Side-chain requirements of an antibody Fv directed at Glutaredoxin 3

The chemical problem at this site on Glutaredoxin 3 is one of mixed character. Exposed hydrophobic side chains lie among hydroxyl groups, loop backbone and charges of both signs, so a binder must cover nonpolar surface while compensating polar groups for the water they lose. All structures here are computed, and every change in binding is a model's estimate for that variant's interface, with nothing measured.

The target sequence is MTKVMMYTLSTCPWCKKTKQWFNDRNIPFDFVDYDKAEKDEQKVIQDRVRKENLTLSFPIVYIDDKVIQGYSPDKYDEMMSKK

The starting Fv is VH: DVQLQESGPSLVKPSQTLSLTCSVTGDLFIRGDWSWIRKFPGNRLEYMGYVSLGGFTDYNPSLKSRISITRDTSKNQYYLDLNSVTTEDTATYYCANHFYIYWGQGTLVTVSA VL: DIVLTQSPATLSVTPGNSVSLSCRASQSVKDGLHWYQQKSHESPRLLIKYATRRESGIPSRFRGRGRGTRFRLSINSVETEDFGMYFCQQVEGDHLTFGGGTKLEIK

Predicted structure:
């Protein structure tokens, strides 16, 4: 089963659209709202995002071992179609 | 740390377009998504909109017909265009990291004939 | 739009005394309310995020409370550097809105 996880901001419109894109397709996902996380969890997220050579800009979507930064339905389709 | 600096004209005539630039320097990791906020002479603050790193925008509905926020990621610059200004658009304009604590120093723009 | 109403508009206080500033939302914003301080000729400074969470470097004399539609910022034993404007901001709605501000001034 494809594993989807994302870092988001709780009030970010494009993060909401990203969650909706996966929900509309009945694709389960986990998420962490960075803006609601405690400081130590924020540090963990920052460290992970740095290791990906990304900036702290949301949403950040992990589909299995691939990372997609930003609202990118075409990219999500591509990754979900791989088997 | 991140430093933000607004730049652009301090005086704009009514009906013209107000154009401002936010230049971002420092730790690129912390750049994030960028907002424009303005403070009117009566100390009222208004969220204008934001742009994400990927170029996605969200605008205050009261401004949606007149506002454009864009960016050039190669220059680490973020732009505000506000069309058809009136004297009611006189304010101090700030760029800020969206939902974070980094703010520019602000630039006063006066709209006057 | 979610309207935030701050009161009082101006609050005069003698340093050393404590004050409480009010912010009321026109509809529930849950815990999605931030507090900012802005001194003359300075940019806004985030004090409290999500109603109660003090930002790093903010003195413990600043305390936020509230949920839903009613929020307060308390400043225990006001210091001279605390004078200035205080704004609430909601981050729950579709777009951000600010309150009209409370001016904290020396009595």
């Amino acid at each position: 089963m494809t594993k989807v996880m994302m870092y988001t901001l709780s009030t970010c419109p494009w993060c909401k659209k990203t969650k909706q894109w996966f929900n509309d397709r009945n694709i389960p996902f986990d998420f962490v709202d960075y803006d609601k996380a405690e400081k130590d969890e924020q540090k963990v997220i920052q460290d992970r995002v740095r290791k990906e050579n990304l900036t702290l800009s949301f949403p950040i979507v992990y589909i299995d071992d691939k990372v997609i930064q930003g609202y990118s339905p075409d990219k999500y389709d591509e990754m979900m179609s791989k088997k | 740390d991140v430093q933000l600096q607004e730049s652009g004209p301090s005086l704009v005539k009514p009906s013209q377009t107000l154009s401002l630039t936010c230049s971002v320097t420092g730790d690129l990791f912390i750049r994030g998504d960028w907002s424009w906020i303005r403070k009117f002479p009566g100390n009222r603050l208004e969220y204008m909109g934001y742009v994400s790193l990927g170029g996605f925008t969200d605008y205050n509905p009261s401004l949606k017909s007149r506002i454009s926020i864009t960016r050039d990621t190669s220059k680490n610059q973020y732009y505000l265009d506000l069309n058809s200004v009136t004297t009611e658009d006189t304010a101090t304009y700030y760029c800020a990291n969206h939902f974070y604590i980094y703010w520019g120093q602000g630039t006063l723009v006066t709209v006057s004939a | 739009d979610i309207v935030l109403t701050q009161s009082p508009a101006t609050l005069s206080v003698t340093p050393g005394n404590s004050v409480s500033l009010s912010c009321r939302a026109s509809q529930s914003v849950k815990d999605g309310l931030h507090w900012y301080q802005q001194k003359s000729h300075e940019s806004p400074r985030l004090l409290i995020k999500y109603a109660t969470r003090r930002e790093s470097g903010i003195p413990s004399r600043f305390r936020g409370r509230g949920r839903g539609t009613r929020f307060r910022l308390s400043i225990n034993s006001v210091e001279t550097e605390d004078f200035g404007m205080y704004f609430c901001q909601q981050v729950e709605g579709d777009h951000l809105t600010f309150g009209g501000g409370t001016k904290l001034e020396i009595k």

Numbering is sequential along each chain. The prefixes H: and L: mark the binder's heavy and light chains, and target residues have no prefix. Each mutant is built on, and compared with, the best design so far, called the baseline.

The first mutant has histidine in place of H:Phe56 in CDR-H2 and leucine in place of H:Phe99 in CDR-H3. It is a better predicted binder and becomes the baseline. Histidine keeps a ring against Trp14 and Tyr71, while leucine retains the contact with Leu9 and adds Tyr34 and Asp35. A branched aliphatic group may fit this spot better than a flat ring, although the two contributions cannot be separated.

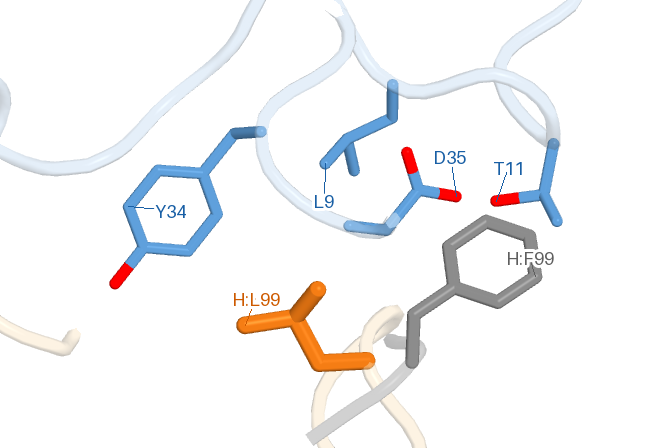
Leucine in place of H:Phe99 near Leu9, Tyr34 and Asp35, with the old side chain gray, the new one orange and target residues blue. Only one of the repeated predictions is pictured each time, with dashes for its possible hydrogen bonds; some don't hold up in repeat predictions, and the text doesn't count them.

Arginine in place of H:Ser52, serine in place of H:Thr57 and threonine in place of L:Tyr50 are together predicted to be strongly deleterious. In the baseline, H:Ser52 grazes Ser57, the H:Thr57 backbone hydrogen-bonds to Trp14, and L:Tyr50 in CDR-L2 bonds to Ser10 and Asp35 while resting against Asp35 and Lys36. The mutant cannot be placed reliably on the target, so its contacts offer no explanation. Crowding by the long arginine is one possibility.

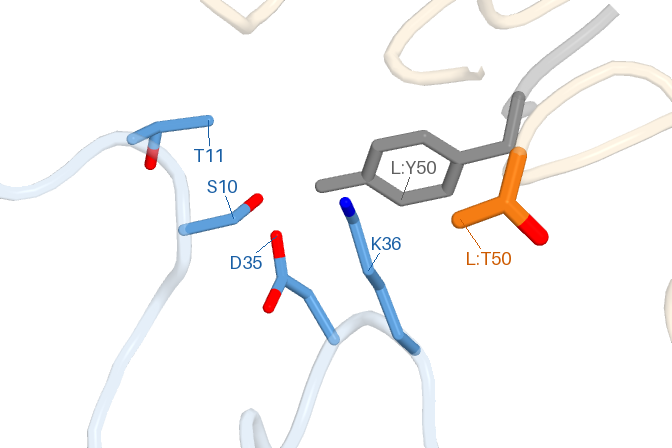
Threonine in place of L:Tyr50, with Ser10, Thr11, Asp35 and Lys36.

With asparagine in place of both H:Asp27 and H:Asp33 in CDR-H1, predicted affinity is lower. Position 27 loses its salt bridge to Arg50. Position 33 still hydrogen-bonds to Ser57, but gives up its close fit against that residue and its bond to the Phe58 backbone. Either loss could be responsible, and a new contact between H:His98 and Leu9 does not compensate.

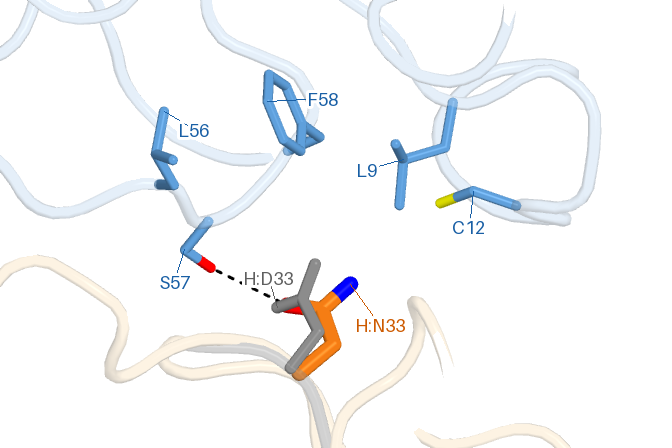
Asparagine in place of H:Asp33, with Leu9, Ser57 and Phe58.

Glutamine in place of H:Gly54, combined with aspartate in place of L:Gly93 in CDR-L3, is predicted to stabilize the complex, and both edits are carried forward. Neither glycine engages the target consistently. The glutamine reaches Gln69 and Gly70, extending CDR-H2 over additional surface. L:Asp93 finds no partner, but its neighbour L:Asp94 gains a salt bridge to Lys16, which suggests an indirect effect on the loop.

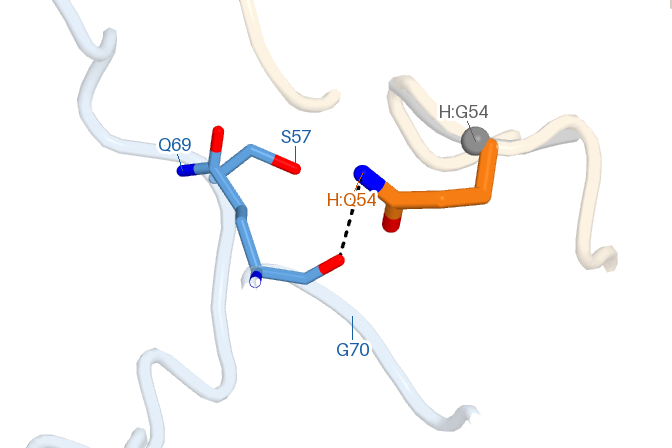
Glutamine in place of H:Gly54, with Ser57, Gln69 and Gly70.

Tryptophan in place of H:Phe29 and asparagine in place of H:Tyr50 give a much poorer predicted binder. The phenylalanine nestles among Gln46, Val49, Arg50, Thr55 and Leu56. The larger indole keeps the main-chain hydrogen bond to Leu56 but loses Val49 and Thr55, and the asparagine abandons the tyrosine's contact with Pro13. The salt bridge to Arg50, the fit of H:Asp33 against Ser57 and the bond from H:Thr57 to Trp14 also disappear, as though the heavy chain has been unseated.

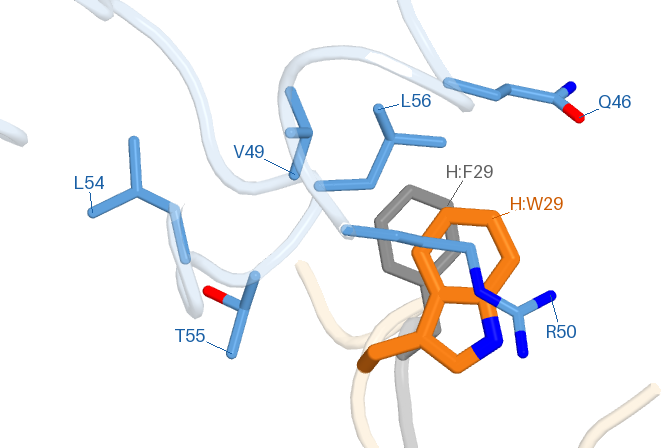
Tryptophan in place of H:Phe29, with Gln46, Val49, Arg50, Thr55 and Leu56.

For alanine in place of H:Thr57 with asparagine in place of L:Tyr50, the predicted effect is neutral, and the baseline stands. The bond to Trp14 survives, as befits one made by the binder's backbone. Asparagine replaces the tyrosine's contacts with a hydrogen bond to the Asp35 main chain, so an aromatic ring appears dispensable there.

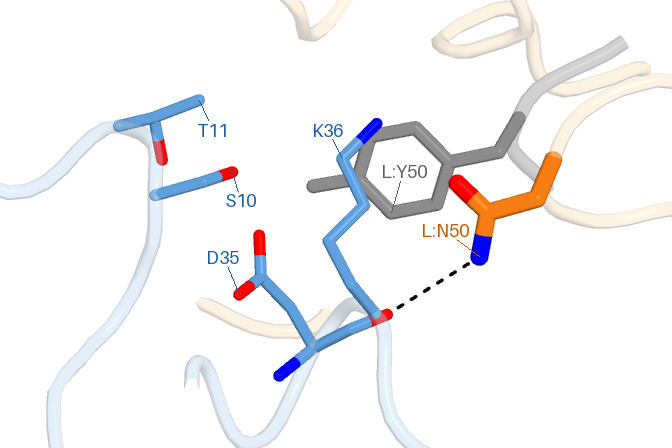
Asparagine in place of L:Tyr50, with Ser10, Asp35 and Lys36.

Proline in place of H:Ile30 and tyrosine in place of L:Glu92 leave predicted affinity essentially unchanged and are not retained. Proline, like isoleucine, only brushes Leu56, and neither residue at L:92 makes lasting contact with the target.

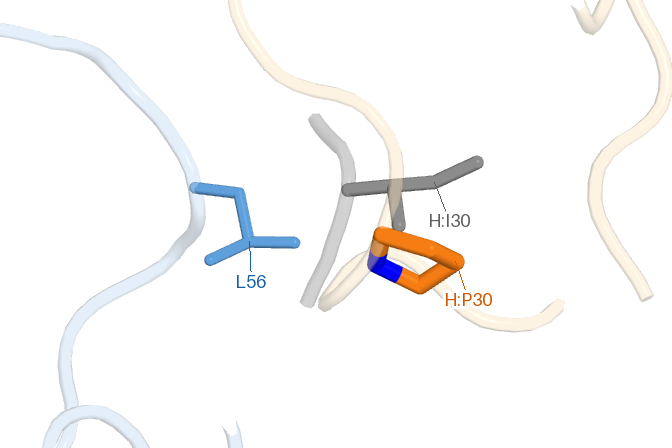
Proline in place of H:Ile30, beside Leu56.

Valine in place of H:Arg31 together with aspartate in place of H:Ser52 is predicted to be beneficial, giving a new baseline. Valine loses the arginine's glancing contact with Thr55, and aspartate lies at the margins of Trp14, Ser57 and Phe58. The clearer changes occur nearby, where H:Asp33 bonds to the Phe58 backbone and H:Gln54 to Ser72 and the Tyr71 backbone. The edits may therefore act by repositioning neighbouring polar groups.

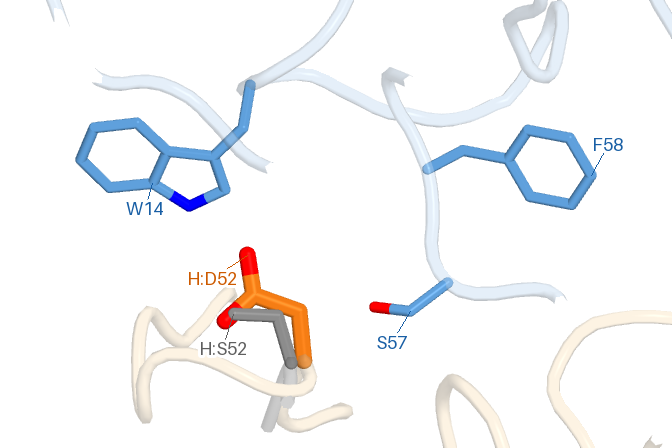
Aspartate in place of H:Ser52, with Trp14, Ser57 and Phe58.

A mutant with methionine in place of H:Asp33 and serine in place of L:Asp94 is predicted to be neutral and is set aside. Methionine exchanges the hydrogen bonds to Ser57 and Phe58 for packing against both residues and Leu9. Serine gives up the Lys16 salt bridge and settles against Pro13. Nonpolar contact plausibly offsets the lost polar interactions.

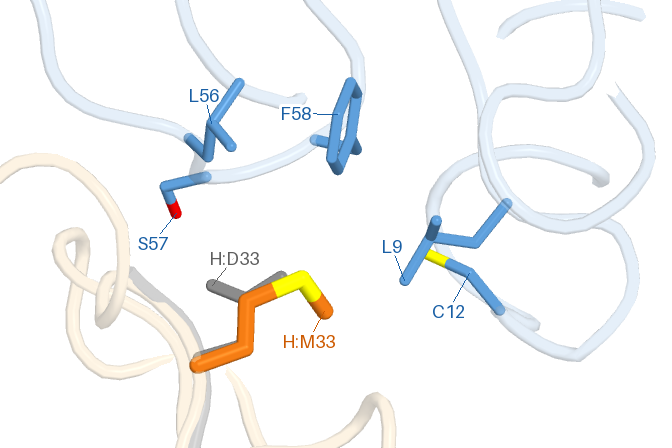
Methionine in place of H:Asp33, with Leu9, Ser57 and Phe58.

Phenylalanine in place of L:Tyr50 and alanine in place of L:Leu96 make no appreciable difference to predicted binding, so the baseline is kept. The ring stays against Asp35 and Lys36 without the hydrogen bonds to Ser10 and Asp35, implying that the hydroxyl adds little over its interactions with water. Position L:96 has no persistent target contact in either form.

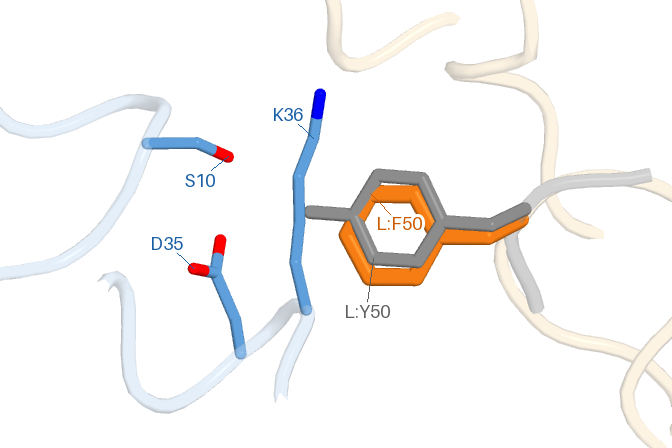
Phenylalanine in place of L:Tyr50, with Ser10, Asp35 and Lys36.

Glutamine in place of H:Asp33 with serine in place of H:Leu53 is predicted neither to stabilize nor to destabilize the complex, and is not adopted. Glutamine loses the hydrogen bond to Ser57 but still lies against it and bonds to the Phe58 backbone. Serine keeps the main-chain bond to Ser57 and trades leucine's packing on Ser57 and Gln69 for a further hydrogen bond to Ser57. H:Gln54 shifts from Gly70, Tyr71 and Ser72 to Gln69, suggesting that this region allows alternative arrangements of similar value.

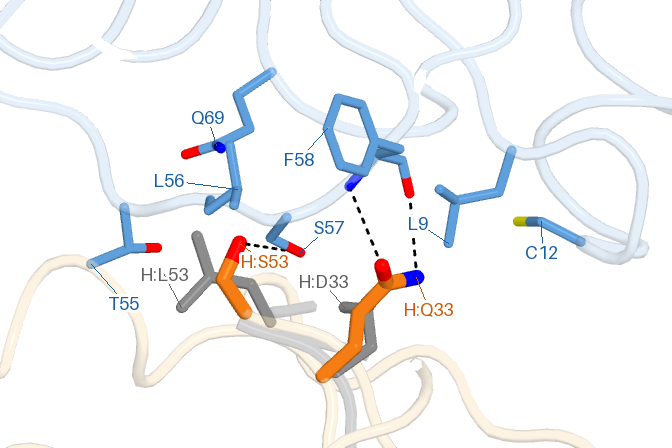
Glutamine in place of H:Asp33 and serine in place of H:Leu53, with Ser57, Phe58 and Gln69.

With phenylalanine in place of H:Ile30, leucine in place of H:Trp34 and tyrosine in place of H:His98, predicted affinity is higher, and all three edits enter the baseline. The phenylalanine meets Gln46 and Leu56, which isoleucine does not steadily reach. Whereas histidine only skims Leu9 and Thr11, tyrosine lies against Leu9 and Cys12 and hydrogen-bonds to the Thr11 backbone. H:Leu99 gains contact with Leu9 and leaves Asp35, while position 34 stays off the interface. The larger rings probably cover exposed nonpolar surface, though no edit is tested alone.

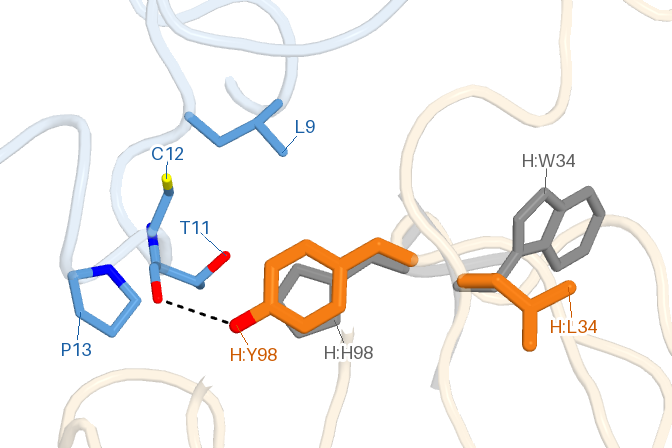
Tyrosine in place of H:His98 and leucine in place of H:Trp34, with Leu9, Thr11, Cys12 and Pro13.

Asparagine in place of H:Asp33, leucine in place of H:Asp58 and aspartate in place of L:Tyr50 have a large negative predicted effect. Asparagine again keeps only its hydrogen bond to Ser57, whereas the tolerated methionine and glutamine stay against Ser57 and reach Phe58. Leucine preserves the Pro13 contact, but the adjacent H:Thr57 loses its bond to Trp14. The new aspartate forms a salt bridge with Lys36 yet loses Ser10 and Asp35, and repulsion from the latter may add to the cost.

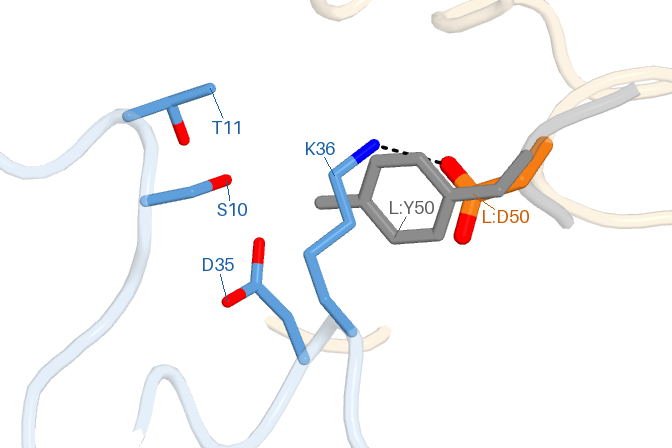
Aspartate in place of L:Tyr50, with Ser10, Asp35 and Lys36.

Valine in place of H:Leu53 and serine in place of L:Asp94 yield a comparable predicted binder, which does not displace the baseline. Valine maintains the packing against Ser57 and Gln69 and adds a main-chain bond to Ser57. Serine only grazes Pro13, and the Lys16 salt bridge is again lost without evident penalty.

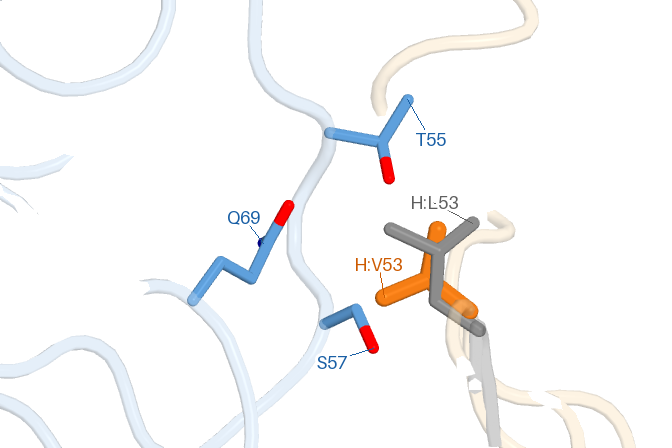
Valine in place of H:Leu53, with Thr55, Ser57 and Gln69.

When valine in place of H:Leu53 is paired with isoleucine in place of L:Val29 in CDR-L1, the predicted effect is likewise negligible. Valine makes the same contacts as before, and L:29 remains off the interface, consistent with two conservative exchanges.

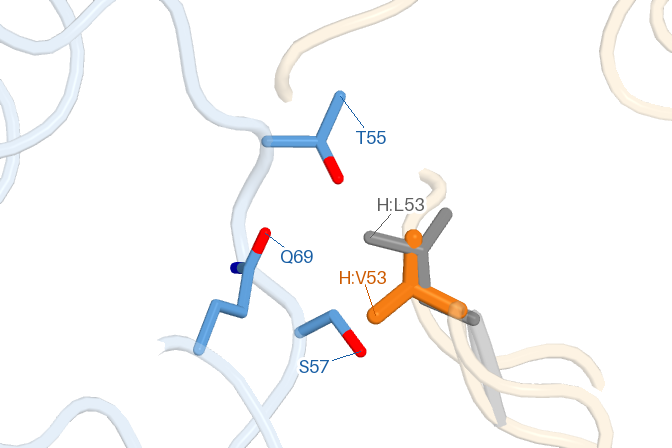
Valine in place of H:Leu53, shown with the target's Thr55, Ser57 and Gln69.

The best design is thus the baseline that carries H:Phe30, H:Leu34 and H:Tyr98, along with the earlier H:Val31, H:Asp52, H:Gln54, H:His56, H:Leu99 and L:Asp93. It is a far better predicted binder than the starting Fv, with a confidently modelled interface.

Its sequence is VH: DVQLQESGPSLVKPSQTLSLTCSVTGDLFFVGDLSWIRKFPGNRLEYMGYVDLQGHTDYNPSLKSRISITRDTSKNQYYLDLNSVTTEDTATYYCANYLYIYWGQGTLVTVSA VL: DIVLTQSPATLSVTPGNSVSLSCRASQSVKDGLHWYQQKSHESPRLLIKYATRRESGIPSRFRGRGRGTRFRLSINSVETEDFGMYFCQQVEDDHLTFGGGTKLEIK

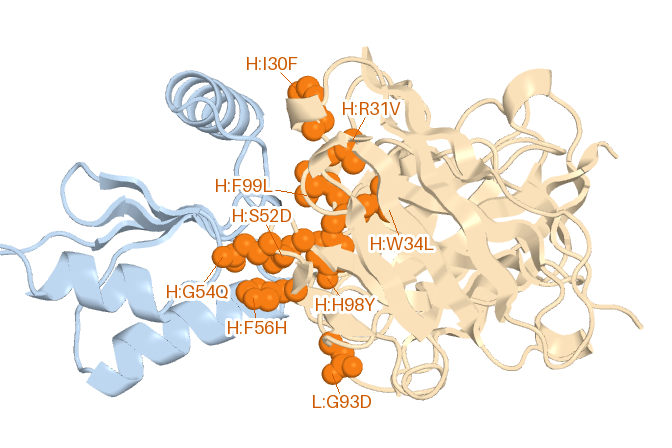
The final complex, with the target pale blue, the binder pale orange and the side chains that differ from the start as orange spheres.

The predictions favor an interface carried mainly by the heavy chain, with the caution that every edit is tested in combination. Phenylalanines at H:29 and H:30 suit the surface around Gln46 and Leu56, and tyrosine at H:98 with leucine at H:99 suits that around Leu9. Rings at H:50 and H:56 cover Pro13 and Trp14. Polar complements come from aspartate at H:27 facing Arg50 and glutamine at H:54 reaching Tyr71 and Ser72. Position H:33 appears to need a side chain that fits against Ser57 and reaches Phe58, as aspartate, glutamine and methionine do. There is more latitude at H:53 and L:94, and L:50 accepts tyrosine, phenylalanine or asparagine.

The substitutions to avoid are those found only in poorer predicted binders, most plausibly tryptophan at H:29, arginine at H:52, asparagine at H:27, H:33 or H:50, and aspartate or threonine at L:50. Overall, the models favor broader, well-fitted coverage of the target's nonpolar patches that preserves the hydrogen bonds to its loop backbone.